# A helical minibinder against FlgN

FlgN is a flagellar protein, here from Burkholderiaceae, and the sequence used may represent just one domain of it. The binding site was a long, mostly helical surface, with hydrophobic side chains interspersed among polar and charged ones.

Target sequence: MTRGEAVKRLIMNLRGDLARYEAFGDLLEKQLLAALSHDGVEMSRINAEVLVLAETLSVNLKARRVLAASIVGGDGPATIGDVLAKLSAAPREVLSRESQRFAECVERCKRLNERNAELIVSQQEILQRVFQKGDDLYAPN

Starting binder, 78 residues: MADDFDDDFFDDEDDDDEFEALRKLRKAQNKRNKKAFKKLRKKAAKGDEDADLIDVLEKYLKVLSELGLISMLSLFRP

The two are predicted to dock like this:
Amino acid sequence: MTRGEAVKRLIMNLRGDLARYEAFGDLLEKQLLAALSHDGVEMSRINAEVLVLAETLSVNLKARRVLAASIVGGDGPATIGDVLAKLSAAPREVLSRESQRFAECVERCKRLNERNAELIVSQQEILQRVFQKGDDLYAPN
Amino acid sequence: MADDFDDDFFDDEDDDDEFEALRKLRKAQNKRNKKAFKKLRKKAAKGDEDADLIDVLEKYLKVLSELGLISMLSLFRP
Repeated sequence: MTRGEAVKRLIMNLRGDLARYEAFGDLLEKQLLAALSHDGVEMSRINAEVLVLAETLSVNLKARRVLAASIVGGDGPATIGDVLAKLSAAPREVLSRESQRFAECVERCKRLNERNAELIVSQQEILQRVFQKGDDLYAPN
Repeated sequence: MADDFDDDFFDDEDDDDEFEALRKLRKAQNKRNKKAFKKLRKKAAKGDEDADLIDVLEKYLKVLSELGLISMLSLFRP
């Protein structure tokens, strides 16, 4: 595989995962709504979609690591800076821009993920109190 | 889901050094959450509806904990 072909594949891989991170963020918003509604069927459906997306993103990350190593040609793991240093100005500009946008999409999904995790912990804590109060409601003295 | 994913994010190896502190925090949090949901299931043992909801919430939280993982946040590796 030529360096030029590896660069094209890297950019295409990034663009595909940008779209997947956008879809992931949308699923995380739907998860929040389903959790607030206690809609167990909808939560289970969205969980399955999230796991499929997470698996695909993991596979594509590994593919990006291989492509980056091929472009850089060294022994160690390649960084984005190492890859950019190997490129002429036009593909460097494209990859730099896509990488920045990629980081923004990932950060959005991280924030949504953290927000949803905090909600689920809060719901677990609320349910524990509800079950304790249920016991107290009917307990004599 | 496999037992490997249930308890131990710590499957292997070279990744650990770069993100060791973050993994330890997530592992501890996952264990705390697992204990809390086990306690919650015991309190709610009377209803199938409650058990199903509790199971989905715990699975959801475990997925979200794993999705905060480095591999999804990294373009390559730092």

All structures and binding effects described here were computed; none was measured.

At the start, the binder's first helix met the target's Q124, L127, Q128 and F131. Its second helix ran from target H38, past I120 and N113, to a pocket around target R64 and I80. A script chose the mutations, always in the binder, and each mutant was made from the running best and compared with it.

## Along the two binder helices

The mutant carrying K43M and P78M ranked worse than the start. Binder K43 had rested against target F131, while the terminal proline only grazed target T79. The mutant could not be placed reliably on the target, so what the methionines did was unclear.

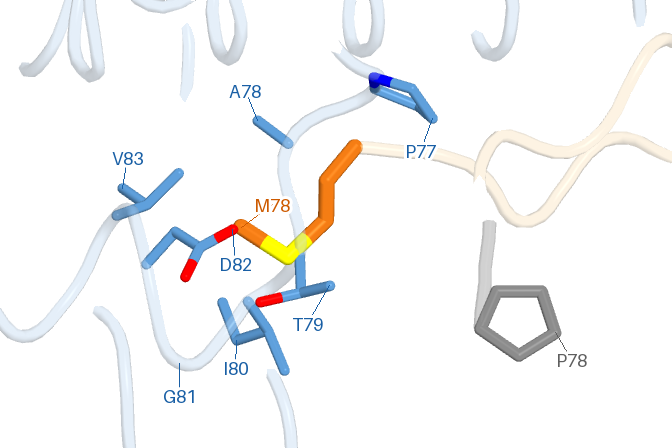
P78M near target T79 and I80, with the old side chain gray, the new one orange and target residues blue. These views use one predicted model apiece and draw its polar contacts as dashes; the text follows the consensus of the predictions, so the two can differ.

M1I with V63L was predicted to bind worse. Binder M1 had no stable contact, whereas V63 touched target L51. Leucine keeps the hydrophobic character but branches farther from the backbone; with no dependable model of the complex, a poor fit remained only a possibility.

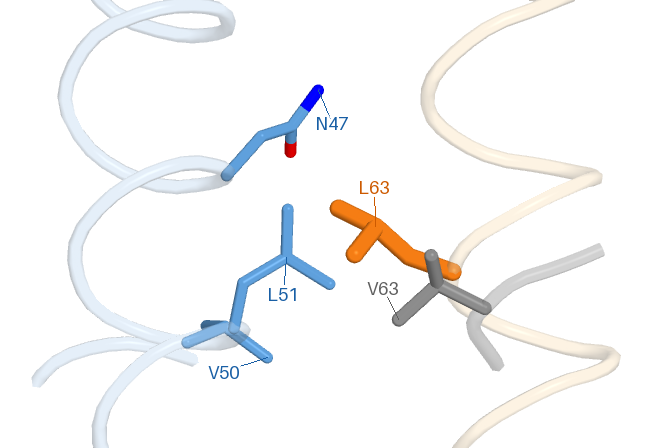
V63L beside target N47, V50 and L51.

Combining K39M, L40F, Y60Q and V63Q also ranked worse, and left the binder's position uncertain. Binder K39 had been peripheral, but L40 lay against target L127, Q128 and F131. Binder Y60 had touched target Q31 and I120 and hydrogen-bonded to N116. With V63 turning polar too, several packing sites changed at once, and none could be singled out.

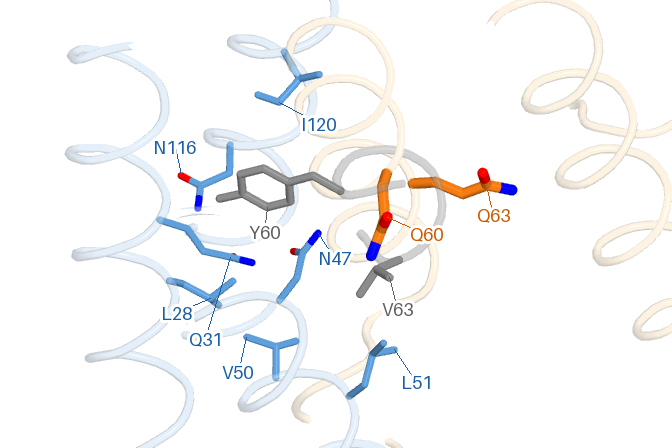
Y60Q and V63Q among target Q31, L51, N116 and I120.

A36T, F37M, V63I and L75Q together gave a worse prediction, without a trustworthy pose. Binder A36 and F37 had met target Q128 and Q124, respectively. Binder L75 had nestled among target L14, I80 and F102, a greasy setting that may have suited glutamine poorly.

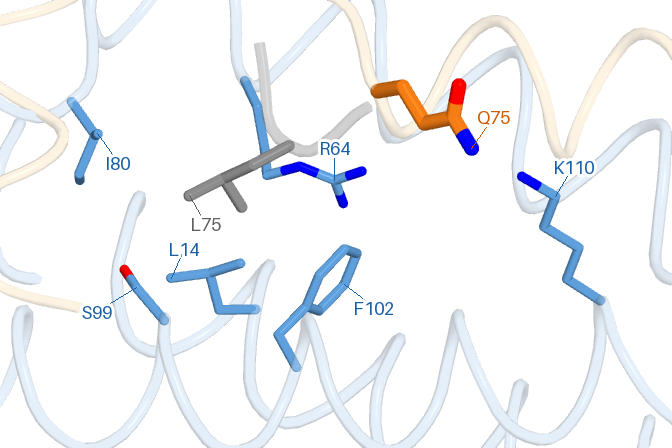
L75Q near target L14, I80 and F102.

The pair L53R and L67K ranked worse. Binder L53 had touched target H38, and L67 had covered target F24, V50 and A54. No reliable complex emerged, but burying a charge against such nonpolar residues would generally be costly.

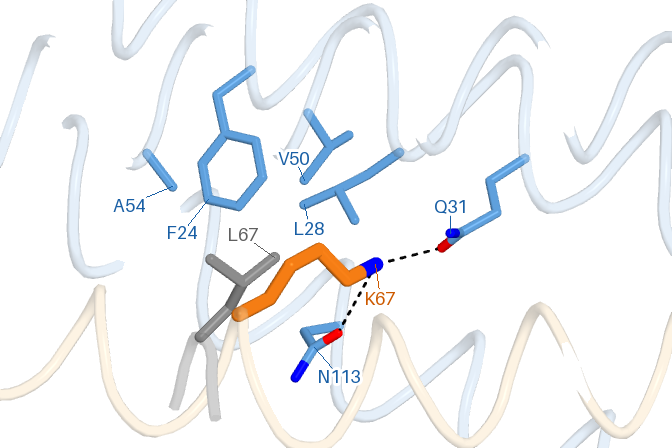
L67K near target F24, V50 and A54.

Predicted binding was likewise worse with L61M and R77E. Binder L61 had fitted against target A117, I120 and V121, and R77 against target P77. One mutation added flexibility and the other reversed a charge, but the uncertain pose left their effects unresolved.

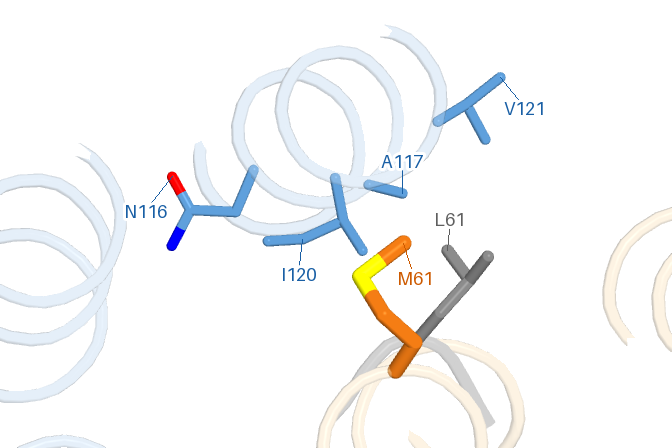
L61M beside target A117, I120 and V121.

## The end of the second helix

F76Y alone ranked far better and became the running best. The phenylalanine had sat among target L10, R64, A68, T79, I80 and V83, with a backbone hydrogen bond to R65, yet the tyrosine made no lasting target contact. Binder L75 also left target R64, I80 and F102. Meanwhile binder F10, F19 and I70 gained contacts with target S58, R65 and L57, respectively. The added hydroxyl may have disfavored burial and promoted a different arrangement, so the benefit appeared indirect.

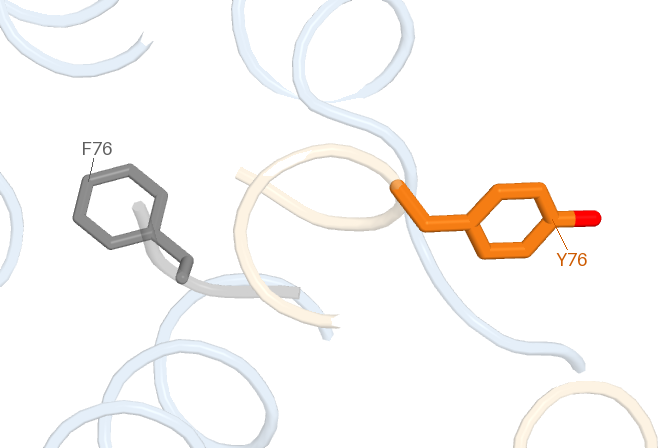
F76Y, with no target residue close enough to be drawn.

With L67V and S71I, the design ranked better again, and both were carried forward. The smaller valine kept target F24 but gave up V50 and A54. Binder S71 had only brushed the target, whereas isoleucine reached target V106, C109, K110 and N113. Filling that space with a hydrophobic side chain plausibly helped, though neither mutation was tested alone.

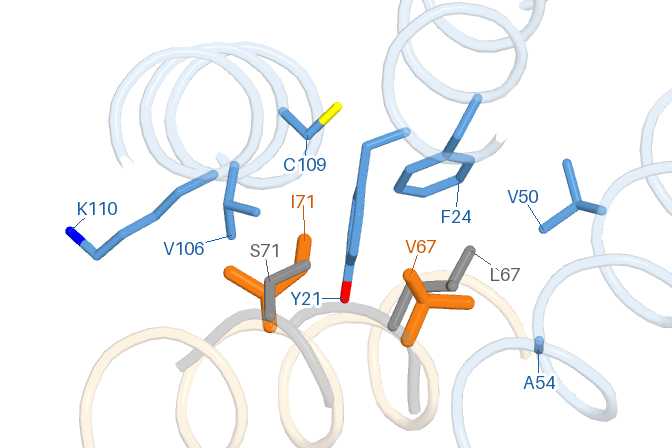
L67V and S71I near target F24, V106, C109 and K110.

## The central face and its flanks

L57A, L64Y, L73P and L75F were together predicted to bind far worse, with no credible placement. Binder L57 had contacted target M43 and I120; binder L64, target N113, N116 and A117; binder L73, target L61; and binder L75, now target V106 and E107. Lost packing, crowding by aromatic rings or a proline disrupting the helix could each have contributed.

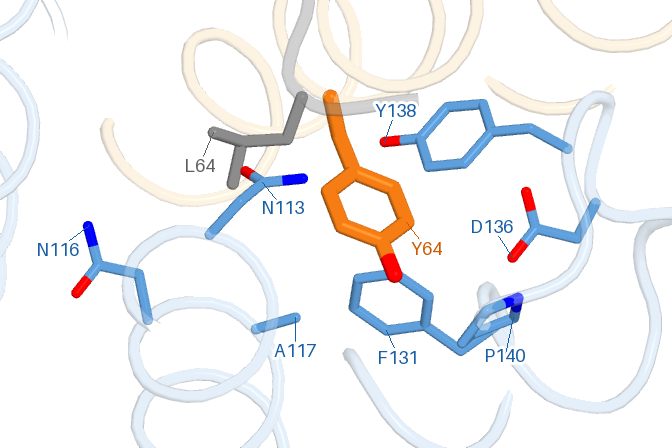
L64Y near target N113, N116 and A117.

The mutant with M1F, F5V, L64M and S74N ranked worse. Binder position 1 stayed unengaged. M64 extended to target Q31 and I120, while N74 kept serine's hydrogen bond to target Y21 and added one to R64. However, F5V lost target L51, and binder F9 came away from target A54 and E55. Loosening this aromatic loop may have outweighed the gains.

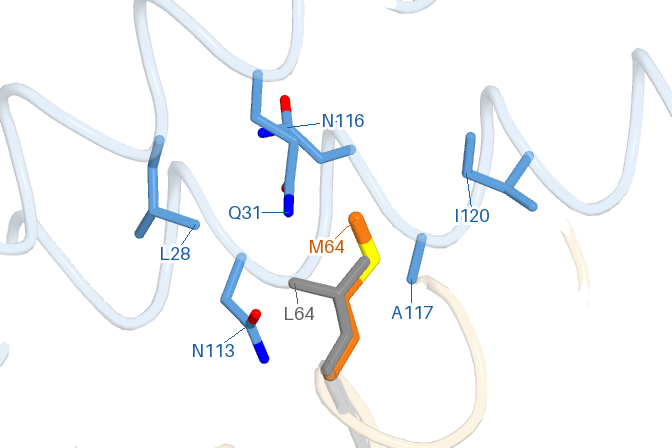
L64M among target Q31, N113, A117 and I120.

A far worse ranking followed D16M, G68L, I70Y and S74W. Binder D16 and G68 had only skimmed target P77 and N113, respectively; I70 had lain against target A54 and L57, and S74 had bonded to target Y21. The larger side chains may have crowded the helix face, although no reliable pose was available to show it.

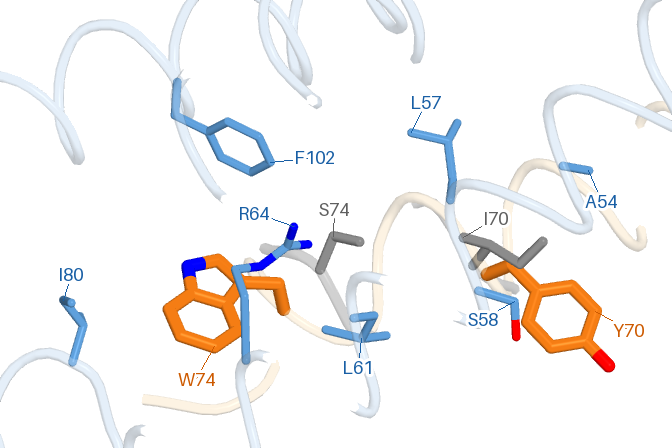
S74W and I70Y near target A54, L57, L61 and R64.

A36E, L64M, M72L and L73V ranked worse, although each kept its predecessor's contacts, including binder position 72 with target K110. Elsewhere, binder L53 lost target H38, P78 lost target T79, and Y60 traded target I46 for I120. These shifts offered no clear explanation.

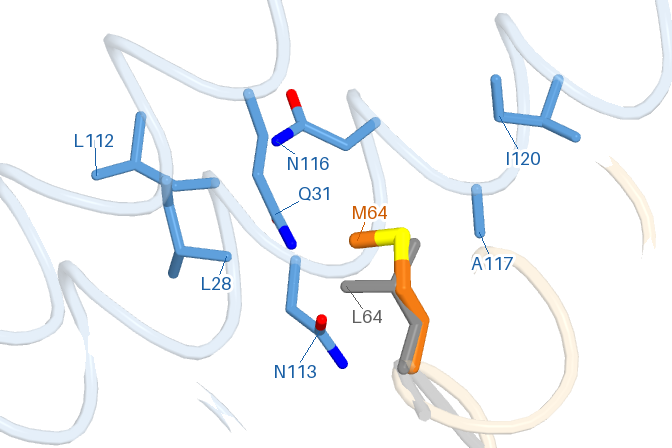
L64M beside target N113, N116 and A117.

The prediction was far worse for K43Q, L57E, L64R and R77Y, and the binder's location was unresolved. Binder K43 had hydrogen-bonded to target Q128 and Q132, while R77 had sat near the like-charged target R65. Putting charges in place of binder L57 and L64, both packed against uncharged target residues, was a likely liability.

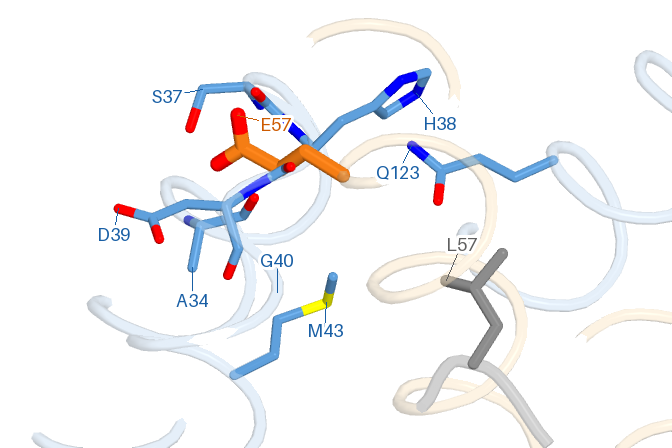
L57E near target H38, M43 and Q123.

## The aromatic loop and the edges of the site

F9I with F37L ranked far worse. Binder F9 had covered target A54 and E55, and F37 had leaned on target Q124. Both replacements were hydrophobic, yet no convincing complex formed in the model, suggesting that the size or flat shape of at least one ring mattered.

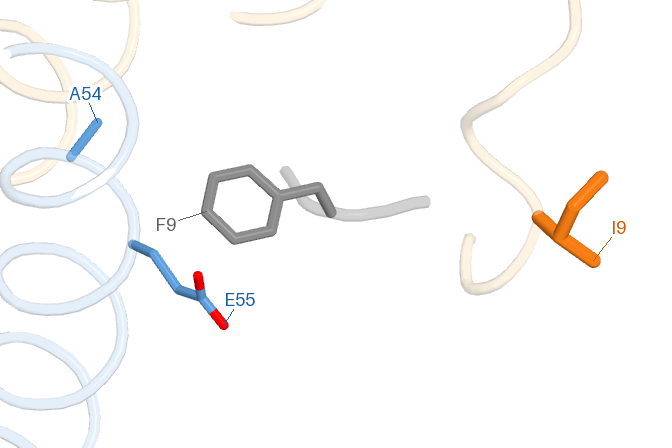
F9I beside target A54 and E55.

D16G, A44K, V67T and L75R were predicted to bind worse. Binder G16 stayed marginal and K44 retained target F131. Binder T67 kept target F24 and added a hydrogen bond to N113. Binder R75 formed a salt bridge with target E107 but also approached the positive K110. That repulsion may have offset the attraction, and binder F9 and F10 lost target A54 and S58, respectively.

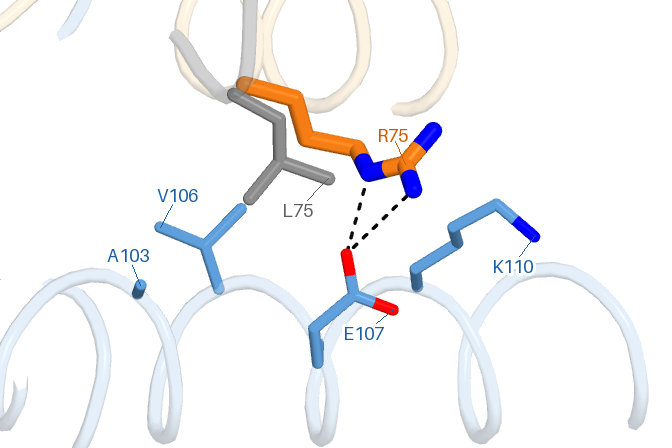
L75R among target V106, E107 and K110.

The set L57S, I70G, S74L and L75W ranked far worse and could not be positioned with confidence. It removed the hydrophobic side chains facing target I120 and A54, took away the hydroxyl bonded to target Y21, and enlarged the residue beside target V106. Any of these could have been responsible.

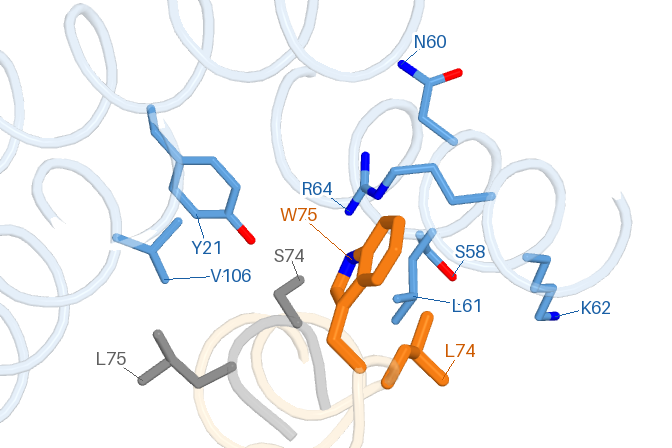
S74L and L75W near target Y21, L61, R64 and V106.

## From the first helix to the binder's tail

A44L and L57F ranked worse as a pair. Binder L44 still touched target F131, and F57 added target Q123 to M43 and I120. Binder Y60 shifted, while at the far end R77 lost target P77 and P78 lost its backbone hydrogen bond to target R64. The extra bulk may have nudged the whole helix.

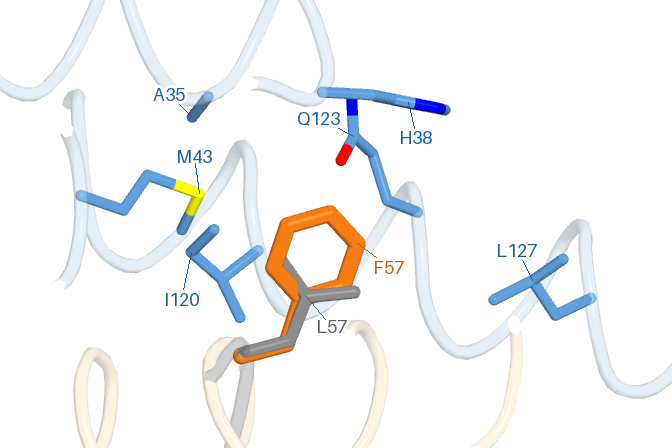
L57F among target M43, I120 and Q123.

Binding was predicted to be far worse with L61Y and L64E, which yielded no dependable pose. The two leucines had shared the target patch running from N113 to V121. A bulky polar ring and a carboxylate were probably poor substitutes on that closely packed surface.

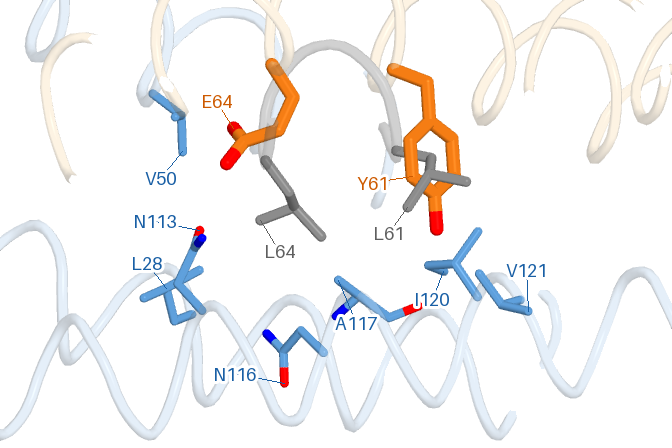
L64E and L61Y near target N113, A117, I120 and V121.

Y60Q, V63I, R77M and P78N ranked better, and all were kept. Binder Q60 retained target Q31 and N47, exchanging M43 and I46 for I120, while I63 added target N47 to V50 and L51. Binder M77 no longer placed a positive charge by target R65; it settled against target R64, R65 and I80, with a backbone hydrogen bond to I80. Binder N78 hydrogen-bonded to target S99. The tail's new fit was a plausible benefit, but was not isolated. Y60Q and V63I had each appeared in a worse mutant, so their accompanying mutations or the background evidently mattered.

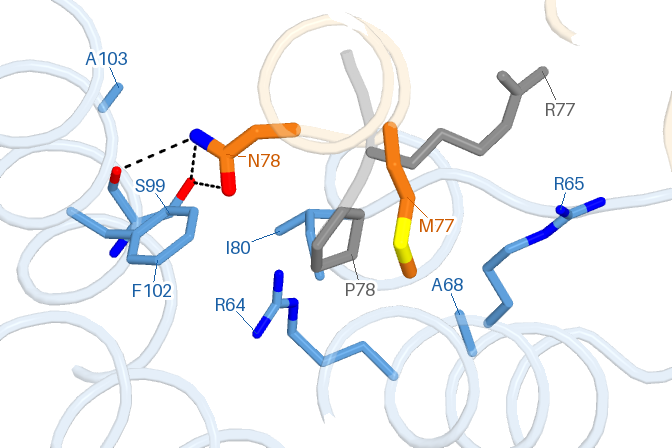
P78N and R77M near target R64, R65, I80 and S99.

## What the target asks of a binder

That last mutant was the overall best. It carried Y60Q, V63I, L67V, S71I, F76Y, R77M and P78N, ranked far better than the start, and had a confidently predicted interface.

Final sequence: MADDFDDDFFDDEDDDDEFEALRKLRKAQNKRNKKAFKKLRKKAAKGDEDADLIDVLEKQLKILSEVGLIIMLSLYMN

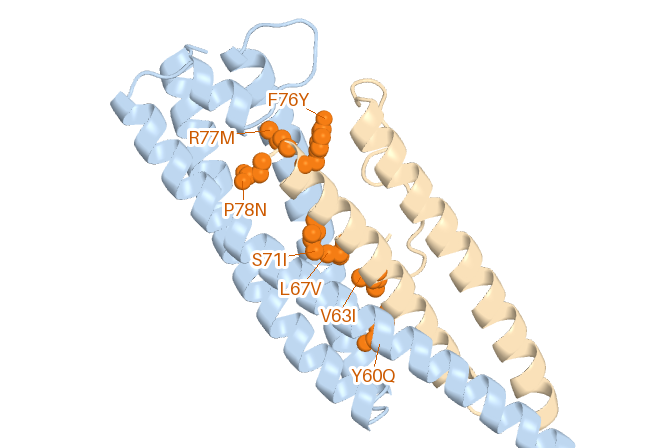
The whole final complex, with the target pale blue, the binder pale orange and side chains that differ from the start as orange spheres.

The predictions favored a largely aliphatic face on the binder's second helix: L57, L61 and L64 against the target's N113 to V121 stretch, I63 by target L51, V67 by F24, I70 by A54, and I71 and L75 around V106. On the flanks, the best design kept binder L40 against target L127 and F131, and aromatic rings at binder positions 5, 9, 10 and 37.

Polar side chains fitted where they had partners, as binder S74 did with target Y21 and N78 with target S99. Uncharged M77 sat well beside the target's arginines. Tyrosine was favored over phenylalanine at binder position 76, despite making no steady contact.

The predictions argued against charges at binder positions 57, 64 and 67, extra aromatic bulk on the helix face, and replacing F9 and F37 together. Most mutations came in groups, so these warnings apply more firmly to the combinations than to any single residue.